Mutations at the interface of a nanobody and an HTH cro/C1-type domain-containing protein

The starting design was a nanobody (VHH) modelled with all three binding loops, CDR1 to CDR3, against an HTH cro/C1-type domain-containing protein from Alphaproteobacteria. All structures and binding effects described here were computed, not measured. Residues are numbered sequentially along each chain, without an antibody numbering scheme.

Target: MLPVQCRMARVALNLGVRDLAVAAKVSTQTISRFERGDELKPSTIAAIRTALESAGVELIPENGGGPGVRLKKP

Starting design: QVQLVESGGGLVQPGGSLRLSCAASGSTSIIILVGWYRQAPGEQRESVASMRRGGTEYYADSVKGRFTISRDNAKNTVALQMNSLKPEDTAVYYCHARKITASGNEHYWGQGTQVTVSS

In silico complex, binder last:
Amino acid sequence: MLPVQCRMARVALNLGVRDLAVAAKVSTQTISRFERGDELKPSTIAAIRTALESAGVELIPENGGGPGVRLKKP
Amino acid sequence: QVQLVESGGGLVQPGGSLRLSCAASGSTSIIILVGWYRQAPGEQRESVASMRRGGTEYYADSVKGRFTISRDNAKNTVALQMNSLKPEDTAVYYCHARKITASGNEHYWGQGTQVTVSS
């Protein structure tokens, strides 16, 4: 998961940094650092990704197009 | 914990209208989806309409164009406007909310409100 995909997913879900931090059990600084491009532990990135996917997004890898996100149907 | 309280059900003639309302109260955790399900006697509970936190709306094919979901964030309520009602819409209607927690998703249900469409 790329920093830009995290920001895209949050906006698609209408989640603030604080909302995602609560859902992923991380600090708001952790989310902000990740979205700024700072290095995080792979386990921390996975926790953020899991929270976003549970909230209803699909992360789209680069596969002929750029990386993106998609809202899952409820 | 999230508590959901429905109102607005009743008896209406075919072609009539009803407006259901659901008031939400409770915890500091994140609600990501609100909506309405219905269950007729002998049938499985089915999704009718839902709205994401960001405002995207979803409808069952059988209600598209007749039902409209809406939200009032100031009152923490979600409503279902039901127009052009048919006997097939007769069911118990349930308010539903999906919340993210640290351990995954939690689902909350109202007690249900009866909607009866009959001549």
């Amino acid at each position: 998961m790329l920093p830009v995909q995290c920001r895209m997913a949050r906006v698609a879900l209408n989640l603030g940094v604080r909302d995602l931090a609560v859902a992923a059990k991380v600090s708001t600084q952790t989310i902000s650092r990740f979205e700024r491009g700072d290095e995080l532990k792979p386990s921390t990135i996975a926790a953020i990704r899991t929270a976003l996917e549970s909230a209803g997004v699909e992360l789209i890898p680069e596969n002929g197009g750029g990386p993106g996100v998609r809202l899952k149907k409820p | 914990q999230v508590q959901l309280v429905e109102s607005g059900g009743g008896l209406v003639q075919p072609g009539g209208s009803l407006r259901l309302s659901c008031a939400a109260s409770g915890s500091t955790s994140i609600i990501i989806l609100v909506g309405w399900y219905r269950q007729a006697p002998g049938e499985q509970r089915e999704s009718v309409a839902s709205m994401r936190r960001g405002g995207t709306e979803y409808y069952a094919d059988s209600v598209k164009g007749r039902f409209t979901i809406s939200r009032d964030n100031a009152k923490n309520t979600v409503a279902l406007q039901m127009n052009s009602l048919k006997p097939e819409d007769t069911a118990v209607y349930y308010c539903h909310a999906r919340k993210i927690t640290a351990s995954g998703n939690e689902h909350y249900w109202g007690q249900g409100t009866q909607v009866t469409v009959s001549s």

In the binder's CDR1, I30, I32 and L33 rested against target D19, A55 and P74, respectively. In CDR2, R52 lay on target L71 and hydrogen-bonded to the backbone of K72, while Y58 met target P74. Binder R53 lay against target N14, hydrogen-bonded to its backbone and formed a salt bridge with target D19. In CDR3, I100 covered target A23 and A55, A102 touched target K25, and N105 hydrogen-bonded to the backbone of target S54.

(1) The mutant with R53M in CDR2 and A102S in CDR3 was predicted to bind far more loosely than the starting design. It could not be placed reliably on the target. Methionine cannot reproduce arginine's salt bridge to target D19 or its hydrogen bond to N14, but serine also added polarity beside target K25, so neither mutation could yet be blamed. Both were discarded.

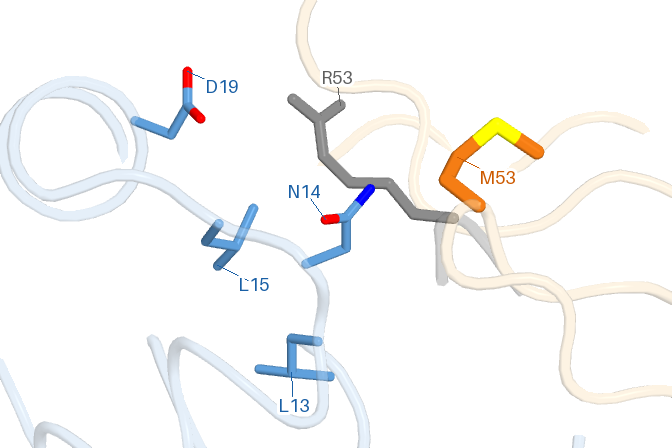
R53M near target L13, N14, L15 and D19, with the old side chain in gray, the new one in orange and target residues in blue. These views use one predicted model apiece and draw its polar contacts as dashes; the description keeps to bonds found in a majority of the models.

(2) The I100A/N105T mutant, altered in CDR3, was expected to bind about as well as the starting design. The smaller A100 kept contact with target A55 and exchanged A23 for S54, while T105 preserved the hydrogen bond to the S54 backbone. Binder I30 now reached target A23, and binder A102 formed a backbone hydrogen bond with A23 and touched target A24. These contacts may have compensated for the lost bulk. The pair was not retained.

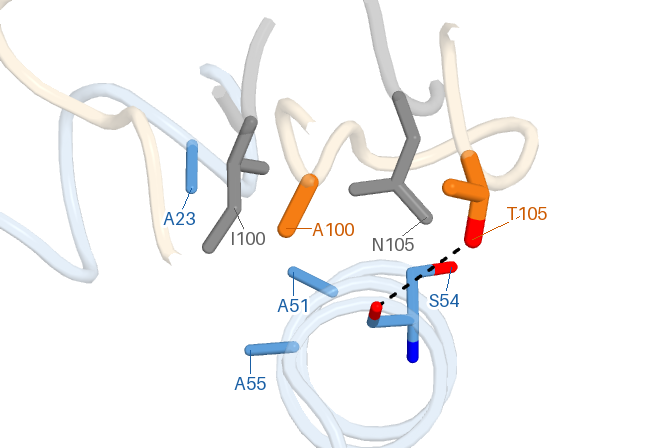
I100A and N105T with target A23, A51, S54 and A55.

(3) Here R53M was examined alone, and predicted binding was greatly diminished. Again no dependable model of the complex emerged, so this mutation sufficed to reproduce the loss seen in the first mutant. The starting interface probably relied on the arginine's polar bonds to target N14 and D19. The starting design remained the best so far.

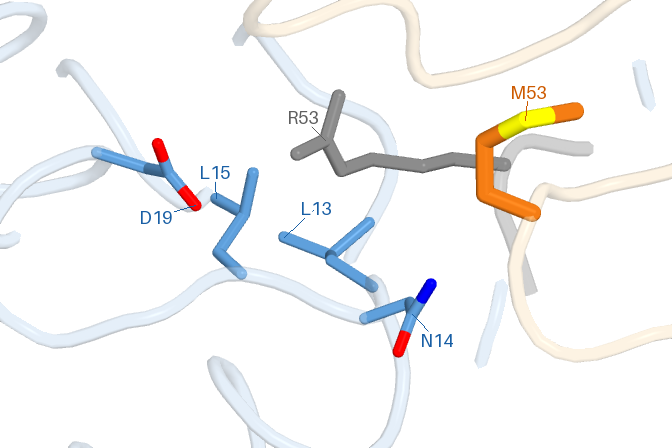
R53M beside target L13, N14, L15 and D19.

(4) The sequence containing R52Y and T56I in CDR2 and A102S in CDR3 bound the target more tightly in the prediction. Y52 kept the arginine's contact with target L71 and the hydrogen bond to the K72 backbone, and also reached L13. I56 settled against target L71, which threonine had only grazed, and S102 added a hydrogen bond involving the backbone at its contact with target K25. Binder I32 moved from target A55 to L13 and L15, and binder S50 met target P74. Better coverage of the target's leucines by nonpolar groups plausibly helped, although no mutation was isolated. All three were carried forward.

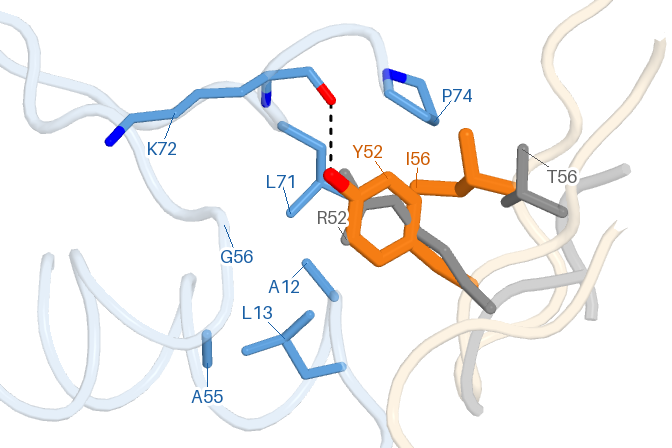
R52Y and T56I with target residues including L13, L71, K72 and P74.

(5) Y52W and I56L in CDR2, compared with the best design so far, produced looser predicted binding. W52 still lay against target L13 and L71 but, lacking tyrosine's hydroxyl, made no hydrogen bond to K72. L56, which branches farther from the backbone than isoleucine, only brushed target L71. Binder I32 slipped from target L13 and L15 back to A55. Shape and hydrogen bonding seemed to matter beyond hydrophobicity alone, and the pair was dropped.

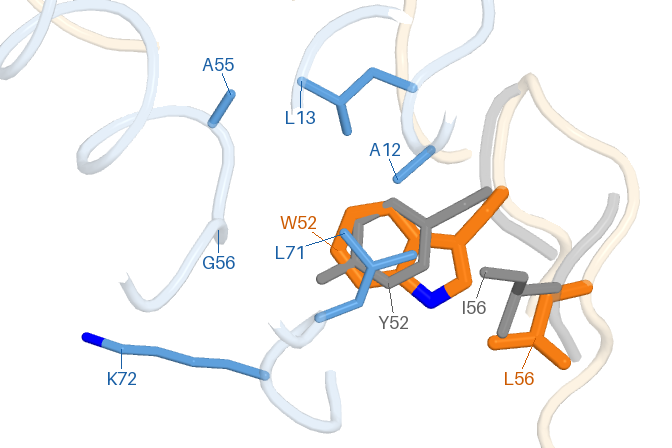
Y52W and I56L with target residues including L13, L71 and K72.

(6) The next mutant carried R53F in CDR2 and was predicted to be a looser binder than the best design so far. By this stage R53 lay against target L13 and N14 and hydrogen-bonded to the N14 backbone, without the salt bridge to D19. Phenylalanine kept only the contact with N14, although binder I32 regained target A55. A rigid ring may have fitted poorly along this stretch of the target. Arginine was kept.

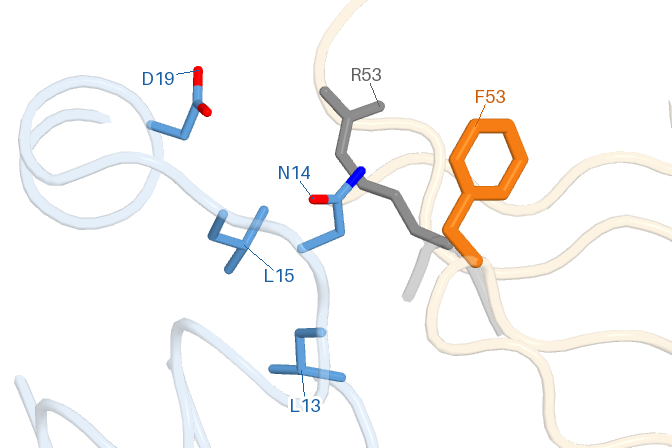
R53F near target L13, N14, L15 and D19.

(7) For R53M, now made alongside Y52, I56 and S102, the predicted outcome was tighter binding than the best design so far. Methionine gave up the hydrogen bond to target N14 and only skimmed A12, L13 and N14. However, binder G54 formed a backbone-to-backbone hydrogen bond with target A12, while binder I30 reached target L15 and I32 regained A55. A slim, flexible side chain may have let CDR2 settle closer. The mutation that had been so costly in the starting design was thus carried forward, perhaps because there was no longer a salt bridge to lose.

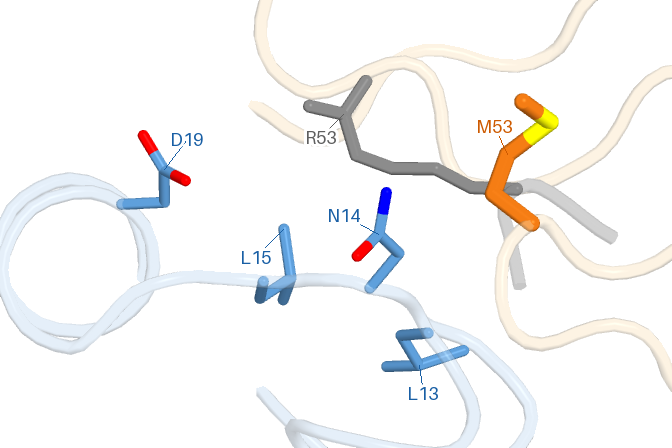
R53M with target L13, N14, L15 and D19.

(8) The mutant with M53G in CDR2 and H107D in CDR3 was expected to bind more tightly than the best design so far. Like methionine, G53 made only glancing contact with target A12, L13 and N14, and neither residue at binder position 107 touched the target consistently. Binder Y52 gained target P74 and Y58 hydrogen-bonded to the backbone of target L71, while binder R98 lost a hydrogen bond to the backbone of target A55. Glycine may have eased the fit of the loop, but an indirect effect of the added negative charge could not be excluded. Both mutations were retained.

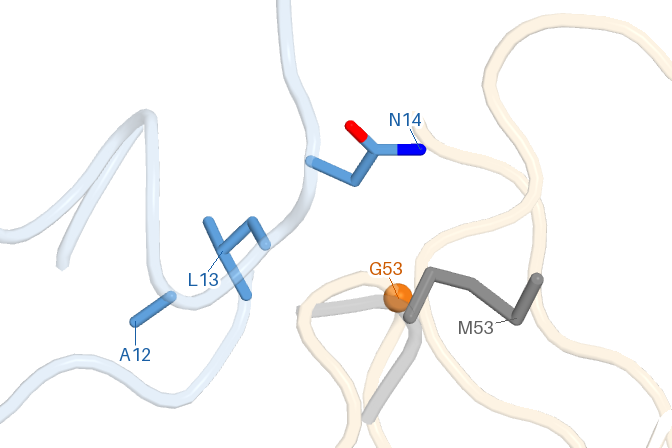
M53G beside target A12, L13 and N14.

(9) Here G54D and Y58Q in CDR2 were examined with S102N in CDR3, and predicted binding fell sharply. The mutant had no reliable position on the target. Aspartate added bulk and charge where the binder's backbone had bonded to target A12, glutamine removed the ring lying across target L71, K73 and P74, and asparagine enlarged the residue beside target K25. Any of these could have contributed, and none was kept.

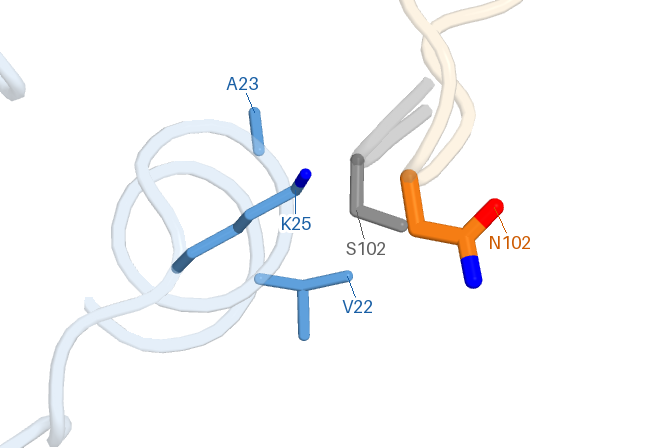
S102N near target V22, A23 and K25, with the mutant laid onto the earlier design's pose.

(10) The sequence containing I32E in CDR1 was modelled as binding far more loosely than the best design so far. Isoleucine had contacted target L13, L15 and A55, whereas glutamate kept only A55. Binder L33 also lost target P74, Y52 lost L13, and Y58 lost its hydrogen bond to L71. New contacts of binder S47 with target P74 and binder I100 with target L15 did not compensate. A charge probably suited this nonpolar patch poorly and disturbed its surroundings. Isoleucine was kept.

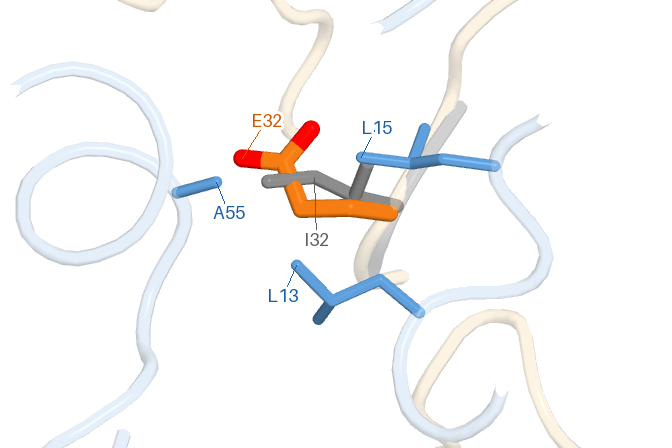
I32E with target L13, L15 and A55.

(11) I30Y in CDR1 and G53L in CDR2 produced much looser predicted binding than the best design so far. Y30 rested on target D19 as isoleucine had, L53 still only grazed target A12, L13 and N14, and binder I100 gained target L15. These contacts did not explain the loss, though both mutations added bulk without finding new partners. The pair was rejected.

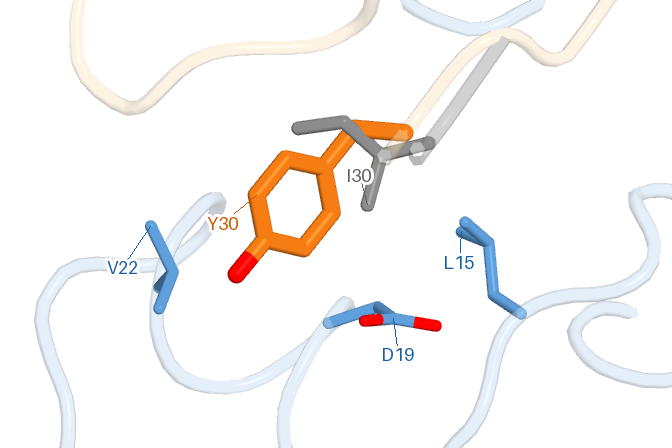
I30Y near target L15, D19 and V22.

(12) The next mutant combined G53F in CDR2 with S102A in CDR3 and was predicted to be a far looser binder than the best design so far. F53 made the same faint contacts as glycine, while A102 kept target K25 and added V22. The contacts gave no clear cause, but the earlier R53F result made the ring a reasonable suspect. Neither mutation was retained.

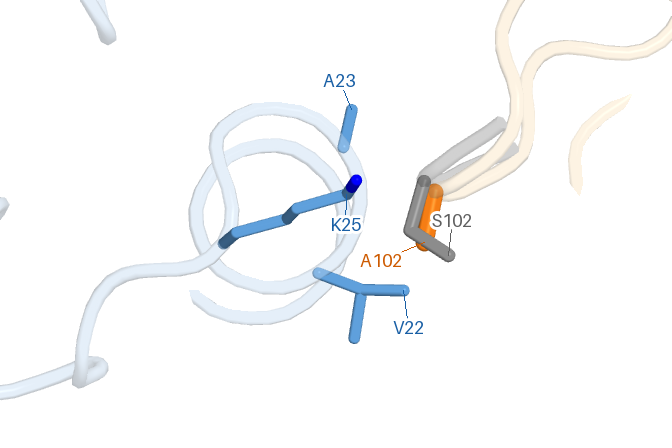
S102A beside target V22, A23 and K25.

(13) For G54A in CDR2, the predicted outcome was far looser binding than the best design so far. The backbone hydrogen bond to target A12 survived, and the new methyl group even rested against that residue. An added contact was therefore no guarantee of improvement. The loop may have needed a backbone conformation, or a closeness of approach, that glycine allows most easily. Glycine was kept.

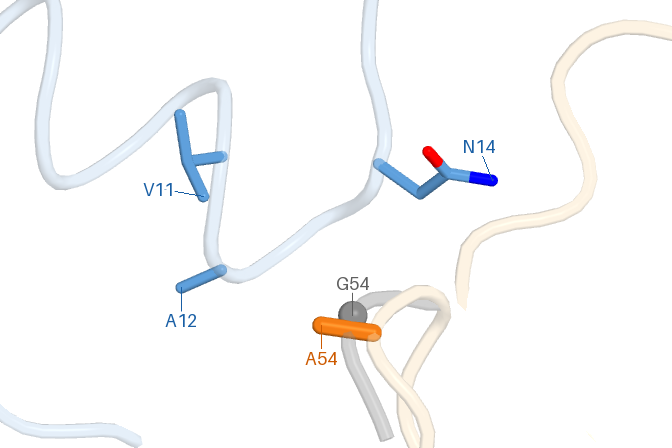
G54A with target V11, A12 and N14.

(14) The mutant with G53F and Y58E in CDR2 and S102A in CDR3 was expected to bind much less tightly than the best design so far. No trustworthy complex was obtained. G53F and S102A had already fared badly together, though with a defined pose. Replacing the ring over target L71, K73 and P74 with glutamate probably unsettled the interface further, despite the nearby lysines. All three were discarded.

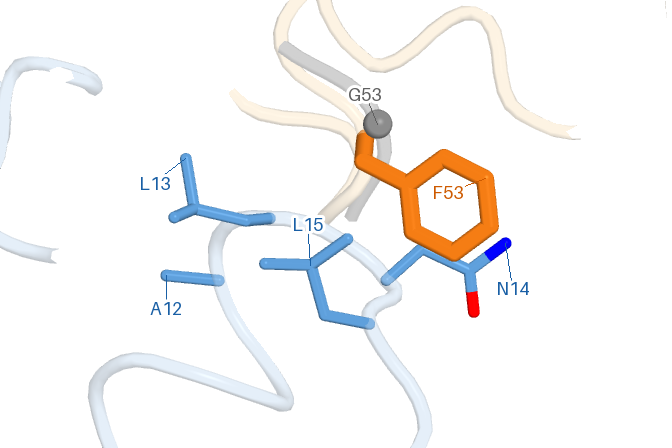
G53F near target A12, L13, N14 and L15, with the mutant laid onto the earlier design's pose.

(15) Here Y58F in CDR2 was examined, and predicted binding was enhanced. Phenylalanine kept the contacts with target L71, K73 and P74 but lost the hydrogen bond to the L71 backbone. The ring thus appeared to be the useful part, and the hydroxyl's bond may not have repaid the cost of removing it from water. This mutant became the best design so far.

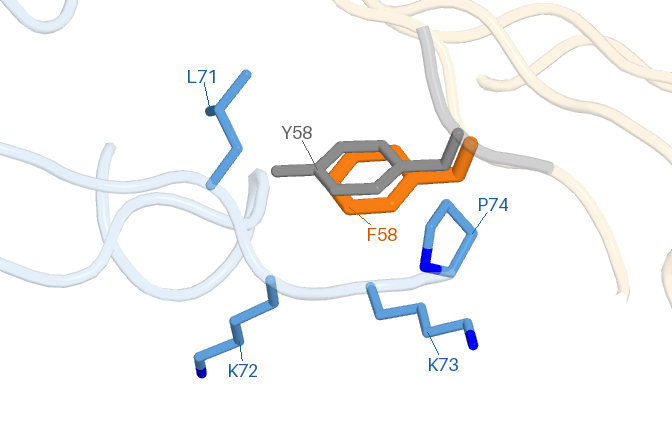
Y58F with target L71, K72, K73 and P74.

(16) The sequence containing G54Y in CDR2 and S102V in CDR3 bound far more loosely in the prediction than the best design so far. Y54 contacted and hydrogen-bonded to target N14, but the backbone bond to target A12 was gone. V102 lay against target V22 instead of K25. The result agreed with a need for glycine at binder position 54, although valine may have shared the blame. Both were dropped.

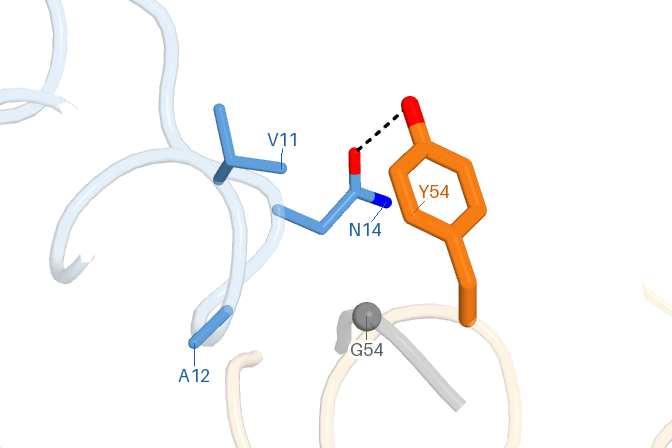
G54Y beside target V11, A12 and N14.

(17) I30G in CDR1 produced predicted binding about equal to that of the best design so far. Isoleucine had rested on target D19, whereas glycine only brushed L15 and D19. Binder S29 gained a hydrogen bond to target D19, and binder I32 lost target L15. Either the side chain contributed little or the new bond offset its removal. The mutation was not retained.

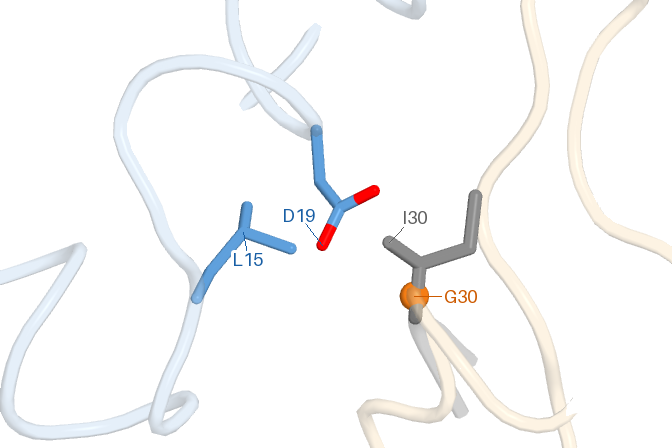
I30G near target L15 and D19.

The best design overall was mutant 15, which differed from the start by R52Y, R53G, T56I, Y58F, A102S and H107D. It was predicted to bind far more tightly than the starting design, with a confidently modelled interface.

Final design: QVQLVESGGGLVQPGGSLRLSCAASGSTSIIILVGWYRQAPGEQRESVASMYGGGIEFYADSVKGRFTISRDNAKNTVALQMNSLKPEDTAVYYCHARKITSSGNEDYWGQGTQVTVSS

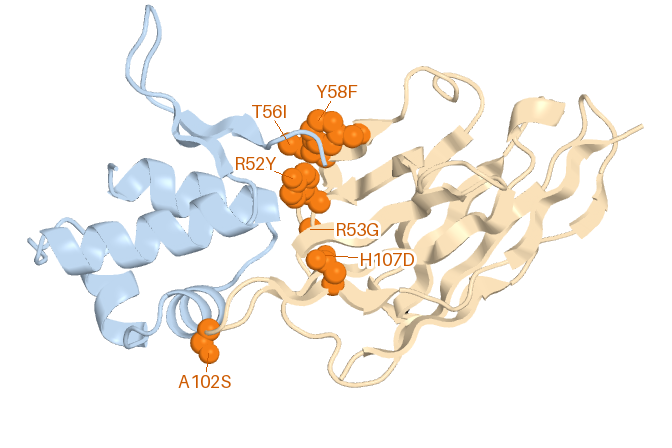
The final complex, with the target in pale blue, the binder in pale orange and side chains that differ from the start as orange spheres.

Taken together, the predictions favored nonpolar coverage of target L13, L15, L71 and P74, supported by hydrogen bonds to the target's backbone. Binder position 32 suited isoleucine, against target L13, L15 and A55. Around target L71 and P74, the preferred set was tyrosine at binder position 52, which also bonded to K72, isoleucine at 56 and phenylalanine at 58, supported by L33 and S50. Glycine was favored at binder position 54, whose backbone bonded to target A12. Position 53 depended on context: arginine appeared necessary while it bridged to target D19, but methionine and then glycine featured in better designs once the neighbouring residues had changed. Binder positions 30, 100 and 105 tolerated smaller residues, and serine at 102 accompanied the best designs without being tested alone. The predictions argued against a negative charge at binder position 32, a ring at 53 and any side chain at 54 and, less certainly because other mutations were present, against losing the ring at 58 or exchanging Y52 and I56 for tryptophan and leucine.